The binding site on this PilT domain protein from Acidobacteriota posed a problem of mixed chemistry. Its largely helical surface interleaved hydrophobic side chains with charged and polar ones, so a nanobody had to cover the greasy parts without stranding polar groups away from water. Nothing was measured in a laboratory: every structure and every outcome was a computed prediction.

The target sequence: MSRIFWDTNVFIYLFENHAIHQKEAMALRTKMLVRGDELITSWVTVGEIQVQSPRRASIGNYSKYRDVIVQTARVLAFEEVASDRYREVRQLTSVRGPDAMQLACAAAAGVEIFVTNDKKLHGLQVPGIHFIASIASAEHLL

The starting nanobody: QVQLVESGGGLVQAEGSLRLSCLVSGDAFSFFLVGWYRQAPGKQREFVARILLTGDTEYADSVRGRFTISKDNSKKTLYLQMGSLQPEDTAVYYCRLDLKKPYWGQGTQVTVSS

Computed backbone of the complex, before any changes:
Amino acid sequence: MSRIFWDTNVFIYLFENHAIHQKEAMALRTKMLVRGDELITSWVTVGEIQVQSPRRASIGNYSKYRDVIVQTARVLAFEEVASDRYREVRQLTSVRGPDAMQLACAAAAGVEIFVTNDKKLHGLQVPGIHFIASIASAEHLL
Amino acid sequence: QVQLVESGGGLVQAEGSLRLSCLVSGDAFSFFLVGWYRQAPGKQREFVARILLTGDTEYADSVRGRFTISKDNSKKTLYLQMGSLQPEDTAVYYCRLDLKKPYWGQGTQVTVSS
Repeated sequence: MSRIFWDTNVFIYLFENHAIHQKEAMALRTKMLVRGDELITSWVTVGEIQVQSPRRASIGNYSKYRDVIVQTARVLAFEEVASDRYREVRQLTSVRGPDAMQLACAAAAGVEIFVTNDKKLHGLQVPGIHFIASIASAEHLL
Repeated sequence: QVQLVESGGGLVQAEGSLRLSCLVSGDAFSFFLVGWYRQAPGKQREFVARILLTGDTEYADSVRGRFTISKDNSKKTLYLQMGSLQPEDTAVYYCRLDLKKPYWGQGTQVTVSS
């Protein structure tokens, strides 16, 4: 039973009709549910998803997506422990902005996998995160 | 709060059919792992069928070919079509939903007489 952190785009793929990545996100989530793994994300995810409109969805669907994330995941705040981890991320890597905050929140919680399709993140070593992996790779690792 | 209401149970003759329903409250229904379990008197609760988020279905060997699980996301309802019922199918049937944690219904009794 692992702690698995999802980046914003993984939720977008789950919610929206993307030809390949939606199926991958559904498969990953199914495996986590069968295994009893904990889905974790941060309020950065919730903030980002509320700003980006789905191509086929109204503003009401963004409220629905926020509600679904809160019901499906433990949503981490960026607080004292995460701020310390943010300093470490900024010192150890070239990552900036929202990605650094996401990594910091995940590291503060201690997660097995940080899931993202952003290849720039896959090579990073961040204390408190065991693996940083694509959606497909994360599903295989479980 | 997620709430589940099962219905459709009852008394039926062997070789008969029943359709169970589980109505689910809340907007997250499309993102649940959904399934049916059953518990016969004096036995442990056992898996019957489930629908994966991918849409694929899984069945216990004892019901494969006789039971069909389906769902209607717009009605937020999970179904179990039970055919060729036998006395050993007698049990309380529960819907189970997995999201952040498992949720169980209160169960509906199915009794199959010989």

Numbering ran sequentially along each chain, not by an antibody scheme. The binder met the site with its three loops, CDR1, CDR2 and CDR3. Each variant was built from and compared with the working design, the best so far.

The first variant, aspartate 27 to tryptophan in CDR1 with threonine 54 to aspartate in CDR2, was predicted to be affinity-lowering. Trp27 still lay against target Lys64 and removed a negative charge near target Asp67. However, Asp54 only grazed target Met26, where threonine had covered Met26 and Ala27. Hydrogen bonds to target Thr30 and Ala73 disappeared, while another formed to Gln71. The losses may have outweighed the relief of charge repulsion.

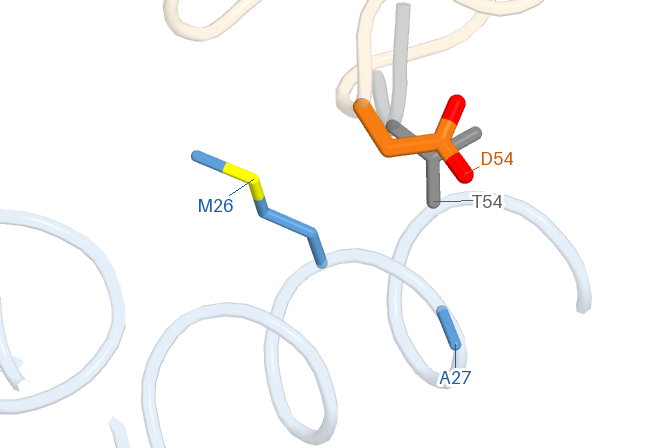
Threonine 54 to aspartate beside target Met26 and Ala27, with the old side chain gray, the new one orange and target residues blue. These views use one predicted model apiece and draw its polar contacts as dashes; only those that persist from model to model count as bonds in the text.

All told, the variant with leucine 53 to valine in CDR2 and leucine 99 to isoleucine in CDR3 was modelled to bind far more weakly. Val53 kept leucine's contacts and added packing against target Thr30. Ile99 kept its backbone hydrogen bond to target Arg29 but withdrew from Gln71 and Thr72. These modest changes did not explain so large a drop.

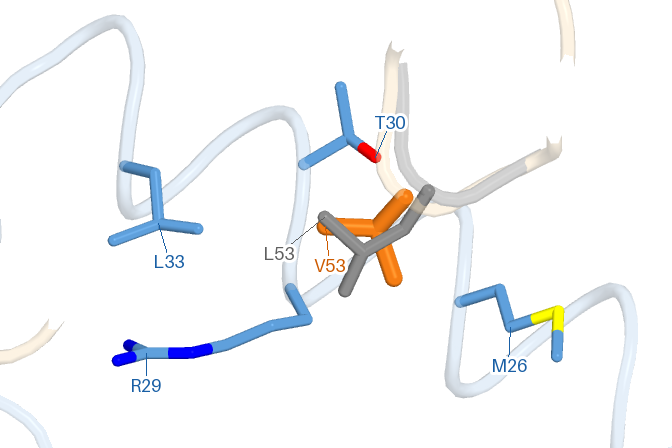
Leucine 53 to valine among target Met26, Arg29, Thr30 and Leu33.

Versus the working design, the variant with leucine 33 to phenylalanine in CDR1 and lysine 100 to threonine in CDR3 was predicted to be much the weaker binder. Binder Leu33 had met the target's own Leu33, while Lys100 had lain along target Gln71, Thr72 and Ala73 and hydrogen-bonded to the backbone of Val70 and Ala73. The variant could not be placed reliably, so threonine's shorter reach was only a possible cause.

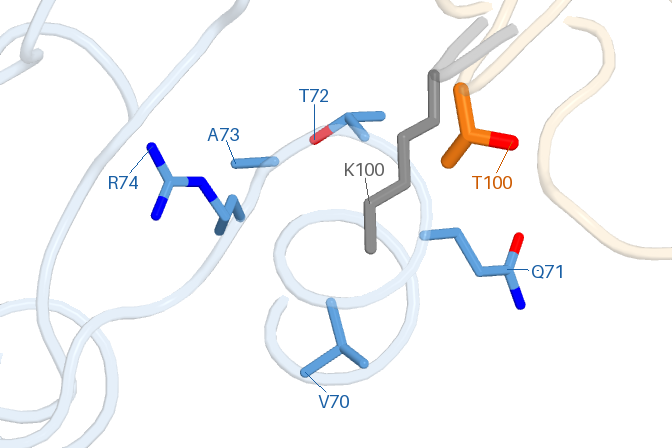
Lysine 100 to threonine, laid onto the earlier design's pose, near target Val70 through Arg74.

For phenylalanine 32 to asparagine in CDR1 with leucine 99 to isoleucine, the model's output was improved binding. Phe32 had lacked a steady partner, whereas Asn32 hydrogen-bonded to target Arg29, whose side chain is a ready donor. Ile99 only brushed target Arg29, Leu33, Gln71 and Thr72, giving up leucine's firmer hold, but binder Ala28 settled against Gln71. The new hydrogen bond plausibly helped, although neither swap was tested alone. Both were carried forward.

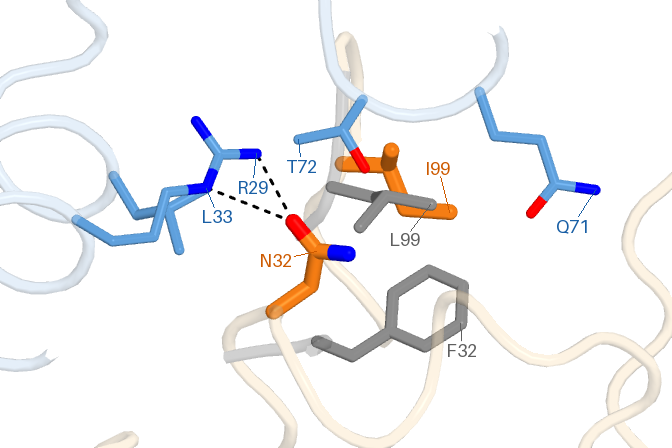
Leucine 99 to isoleucine and phenylalanine 32 to asparagine with target Arg29, Leu33, Gln71 and Thr72.

The variant with leucine 53 to threonine and, in CDR3, aspartate 98 to asparagine was computed to be strongly affinity-lowering. Thr53 retained leucine's contacts and added a hydrogen bond to target Thr30, while position 98 still skimmed target Leu33. Elsewhere, binder Ala28 gained a hydrogen bond to target Gln71, but binder Phe31 lost target Val68 and binder Asp27 approached target Asp67. Extra hydrogen bonds evidently guaranteed nothing, perhaps because polar groups must shed water to form them.

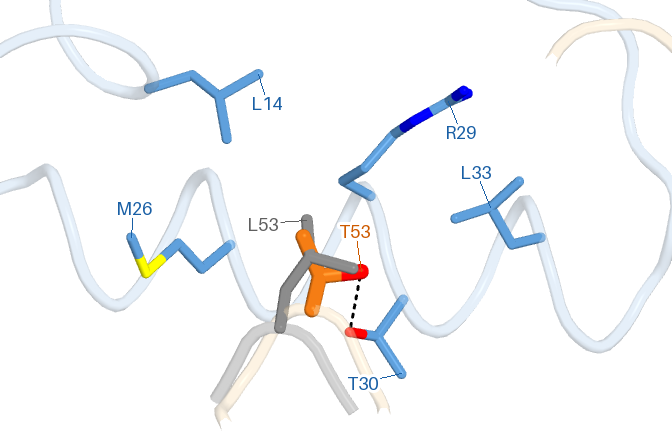
Leucine 53 to threonine near target Met26, Arg29 and Thr30.

Taken together, aspartate 27 to glutamate, asparagine 32 to aspartate, leucine 33 to tryptophan and aspartate 98 to histidine gave far weaker predicted binding. The old residues had touched target Lys64, Arg29 and Leu33, but no trustworthy arrangement emerged for their replacements. Aspartate might seem a natural partner for Arg29, yet its effect could not be separated from the rest, including tryptophan's bulk.

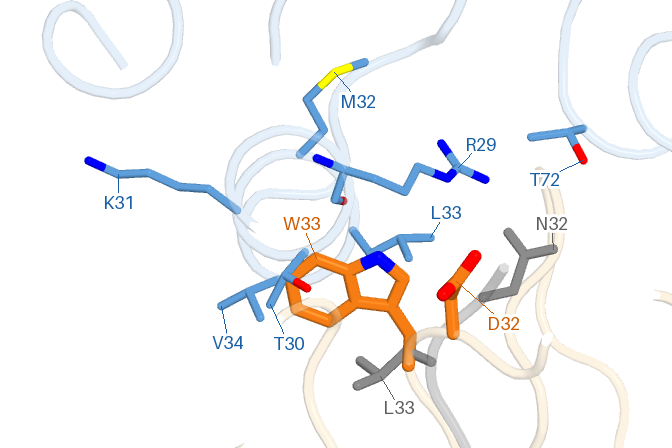
Asparagine 32 to aspartate and leucine 33 to tryptophan, laid onto the earlier design's pose, near target Arg29, Leu33 and Val34.

Against the working design, the CDR2 variant with leucine 52 to arginine and leucine 53 to isoleucine was expected to be a far weaker binder. The leucines had rested on target Thr30 and Arg29, respectively, and the new complex was too uncertain to read. A positive charge near Arg29 may have been unwelcome.

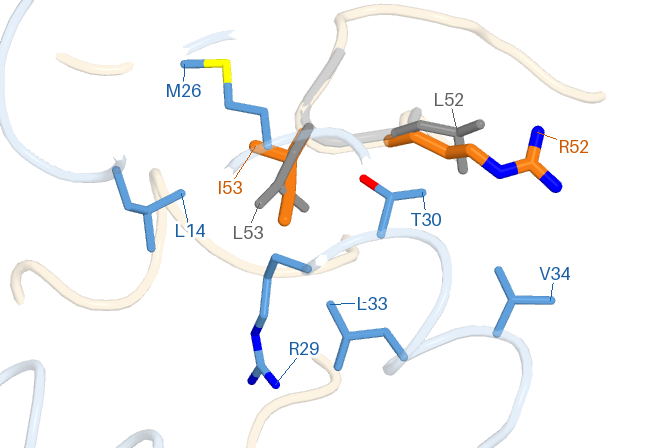
Leucine 53 to isoleucine and leucine 52 to arginine near target Met26, Arg29, Thr30 and Val34.

For aspartate 27 to serine with phenylalanine 31 to arginine, both in CDR1, the model returned severely impaired binding. Asp27 had leaned on target Lys64, and Phe31 had covered the hydrophobic patch of target Leu14, Phe15 and Val68. No dependable structure resulted, but burying a charge in such a patch is usually costly.

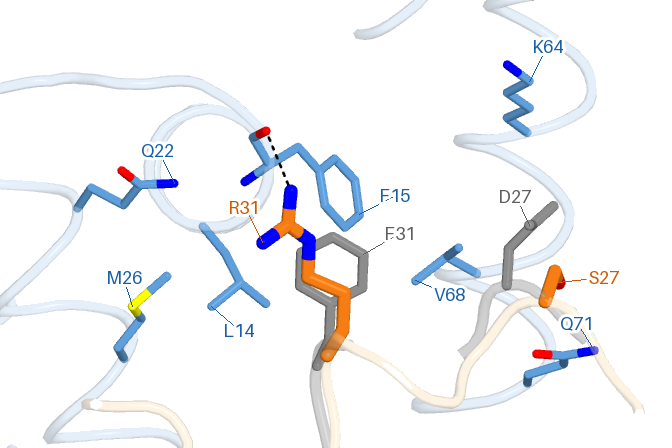
Phenylalanine 31 to arginine and aspartate 27 to serine near target Leu14, Phe15, Lys64 and Val68.

With aspartate 27 to tyrosine, leucine 52 to methionine, leucine 53 to lysine and lysine 100 to arginine in the variant, the working design remained by far the better predicted binder. The swaps involved all three loops, at residues that had touched target Lys64, Thr30, Arg29 and Val70 through Ala73. The variant's position was unresolved, and no single swap could be blamed.

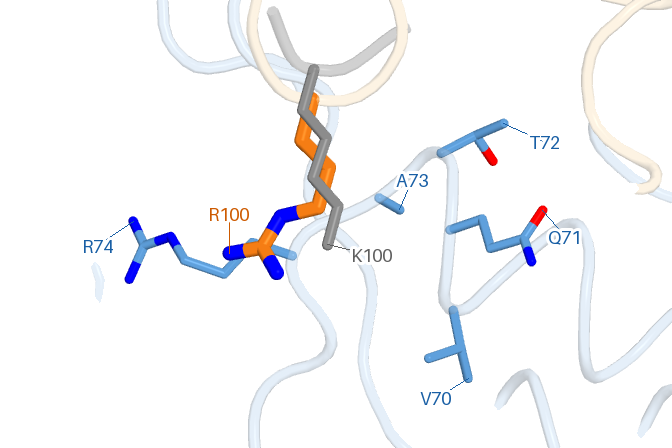
Lysine 100 to arginine beside target Val70 through Arg74.

The variant with phenylalanine 31 to tyrosine and leucine 53 to valine was predicted to bind more strongly. Tyr31 kept an aromatic ring on target Leu14, Phe15 and Val68. Where Leu53 had packed only against target Arg29, Val53 also met Met26 and Thr30, keeping its backbone hydrogen bond to Thr30. The backbone of binder Thr54 now bonded to Thr30 too, suggesting a closer fit for CDR2. Since valine had earlier appeared in a large loss, its value probably depended on its neighbours. Both swaps joined the working design.

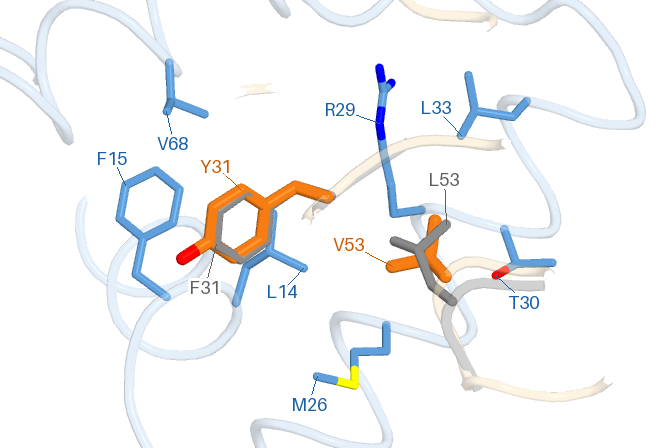
Phenylalanine 31 to tyrosine and leucine 53 to valine with target Leu14, Phe15, Met26, Thr30 and Val68.

Arginine 50 to lysine in CDR2, with valine 53 to alanine, aspartate 98 to glutamate and isoleucine 99 to valine, was modelled as sharply affinity-lowering. Ala53 barely reached target Met26 and Thr30, and Lys50 lost arginine's light touch on target Val34. Glu98 pressed closer to target Leu33, position 99 shifted from target Thr72 to Gln71, and binder Lys100 let go of target Ala73. Alanine may have been too small to fill valine's place.

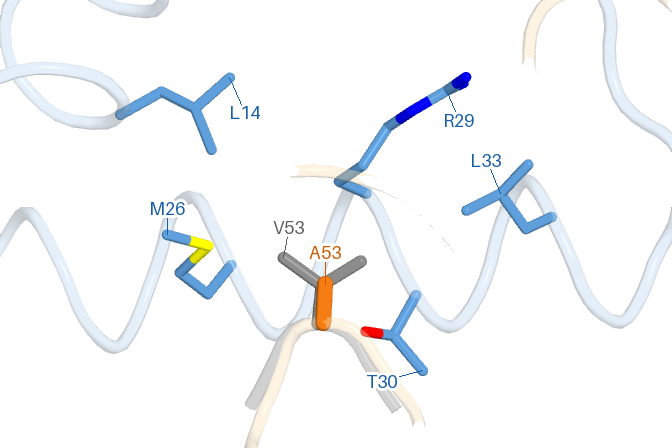
Valine 53 to alanine near target Met26, Arg29 and Thr30.

Overall, the variant with aspartate 27 to tyrosine and leucine 33 to phenylalanine bound more weakly in the prediction. Tyr27 stayed against target Lys64, and Phe33 spread from target Leu33 onto Thr30 and Val34. Binder Thr54, however, left target Ala27. The larger ring at 33 may have nudged CDR2, though the contacts gave no clear explanation.

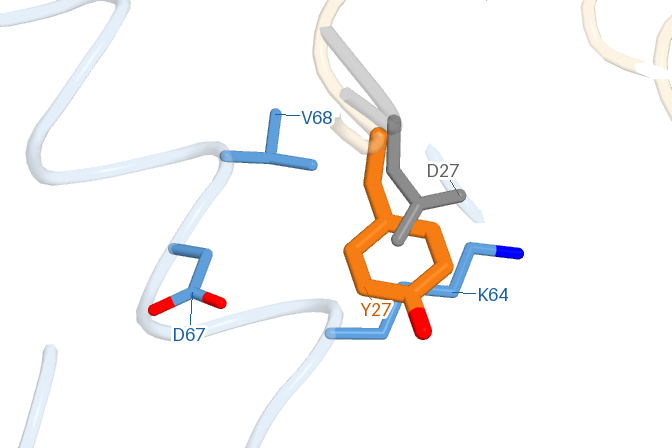
Aspartate 27 to tyrosine beside target Lys64, Asp67 and Val68.

Compared with the working design, the variant with isoleucine 99 to leucine and lysine 100 to leucine was computed to be the weaker binder. Position 99 traded target Thr72 for Gln71, and binder Asn32 gained a hydrogen bond to Thr72. Leu100 preserved lysine's packing but, having no side-chain donor, lost the hydrogen bonds to the target backbone at Val70 and Ala73. This suggested that lysine's amino group mattered beyond its hydrocarbon stem.

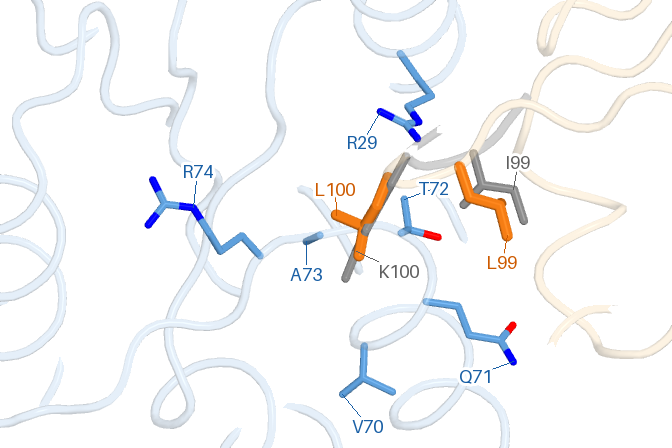
Lysine 100 to leucine and isoleucine 99 to leucine near target Arg29 and Val70 through Arg74.

For leucine 33 to methionine, leucine 52 to isoleucine, threonine 54 to lysine and isoleucine 99 to phenylalanine, the computed result was greatly impaired binding. The old residues had engaged target Leu33, Thr30, Met26, Ala27 and Thr72. No credible pose was found, leaving added bulk and charge as unconfirmed explanations.

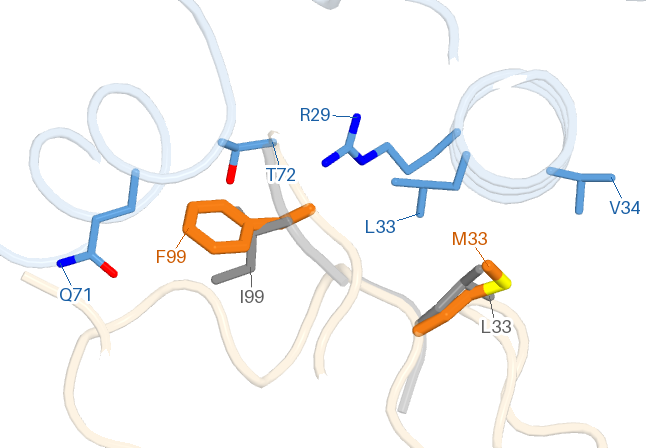
Isoleucine 99 to phenylalanine and leucine 33 to methionine near target Arg29, Leu33, Gln71 and Thr72.

Once leucine 33 to phenylalanine, arginine 50 to methionine, leucine 52 to arginine and isoleucine 99 to serine were applied, the working design was left much the better predicted binder. Phe33 again spread over target Thr30, Leu33 and Val34, while Met50 made no lasting contact. Ser99 exchanged packing on target Thr72 for a hydrogen bond to the Gln71 backbone. Arg52 only grazed Thr30 and Val34, and binder Val53 and Thr54 lost their backbone bonds to Thr30, so a loosened CDR2 was a plausible cause.

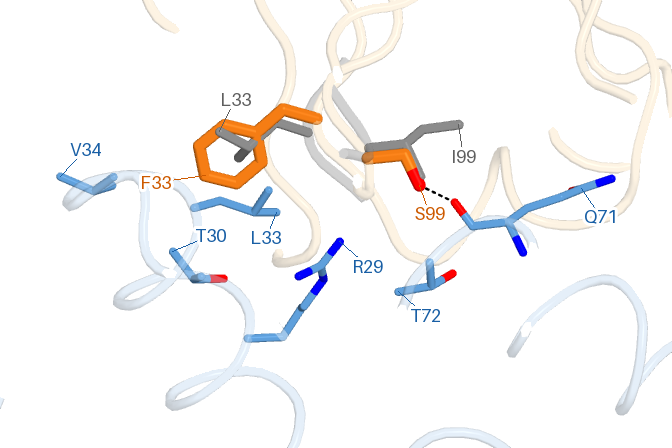
Isoleucine 99 to serine and leucine 33 to phenylalanine with target Thr30, Leu33, Val34, Gln71 and Thr72.

The CDR1 variant with glycine 26 to leucine, aspartate 27 to tryptophan, asparagine 32 to serine and leucine 33 to isoleucine was expected to bind more strongly. Leu26 reached target Gln71 where glycine had offered nothing, and Trp27 laid a broad, uncharged ring across target Asp67 as well as Lys64. Ile33 stayed on target Leu33. Ser32 gave up the hydrogen bond to target Arg29, but the backbone of binder Tyr31 gained one, and binder Ile99 added contact with Gln71. Wider coverage probably helped, though Trp27 had also featured in a losing variant. All four swaps were kept.

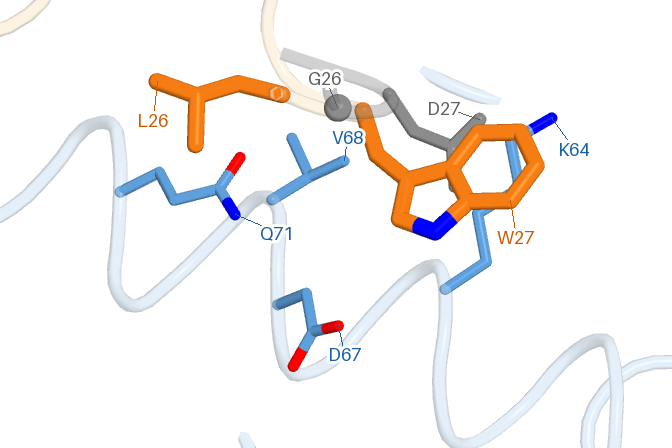
Aspartate 27 to tryptophan and glycine 26 to leucine with target Lys64, Asp67, Val68 and Gln71.

The variant with leucine 26 to glycine, tryptophan 27 to aspartate, tyrosine 31 to phenylalanine and valine 53 to leucine, all returns to starting residues, was predicted to lower affinity. Gly26 scarcely met target Gln71, Asp27 again sat near the like charge of target Asp67, and Phe31 lacked the backbone bond to target Arg29. Leu53 stopped packing against target Thr30, and binder Thr54 lost its hold on target Met26 and Thr30. This supported the replaced residues as a group, and they stayed.

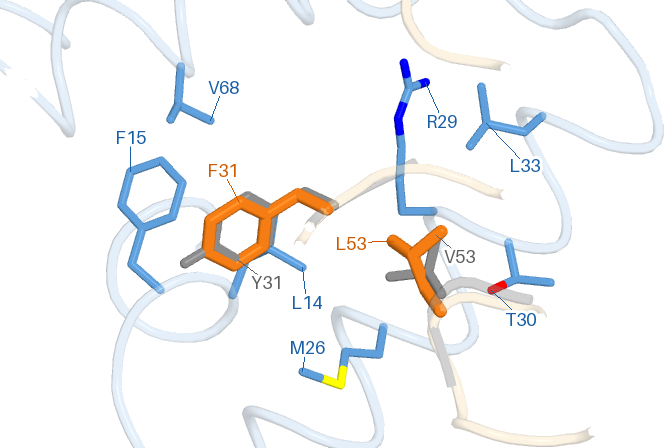
Tyrosine 31 to phenylalanine and valine 53 to leucine near target Leu14, Phe15, Arg29, Thr30 and Val68.

The best design overall carried Leu26, Trp27, Tyr31, Ser32, Ile33, Val53 and Ile99. It was predicted to bind far better than the start, with a confidently modelled interface.

Its sequence: QVQLVESGGGLVQAEGSLRLSCLVSLWAFSYSIVGWYRQAPGKQREFVARILVTGDTEYADSVRGRFTISKDNSKKTLYLQMGSLQPEDTAVYYCRLDIKKPYWGQGTQVTVSS

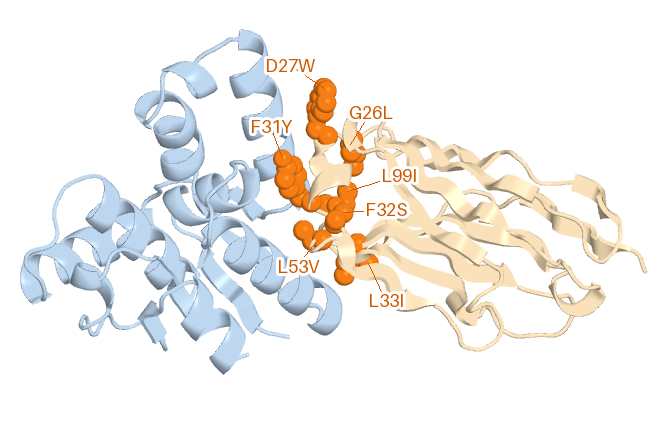
The final complex, with the target pale blue, the binder pale orange and side chains that differ from the start as orange spheres.

For this target, the predictions favored hydrophobic packing secured by hydrogen bonds involving backbone. In the binder's CDR1, that meant an aromatic ring at 31 over target Leu14, Phe15 and Val68, leucine or isoleucine at 33 against target Leu33, and the pair Leu26 and Trp27 covering target Gln71, Lys64 and Asp67. In CDR2, they favored Leu52 with compact Val53 and Thr54, whose backbones bonded to target Thr30. In CDR3, they favored an aliphatic residue at 99 beside target Gln71 and Thr72, and lysine at 100 to reach the target backbone at Val70 and Ala73.

The predictions disfavored variants with charge at binder positions 31 or 52 through 54, aromatic bulk at 33, alanine or threonine at 53, or the tested replacements for Asp98 and Lys100. Because swaps always came in groups, these were preferences among combinations, and the favored ones widened the covered surface while keeping CDR2 and Lys100 hydrogen-bonded to the target.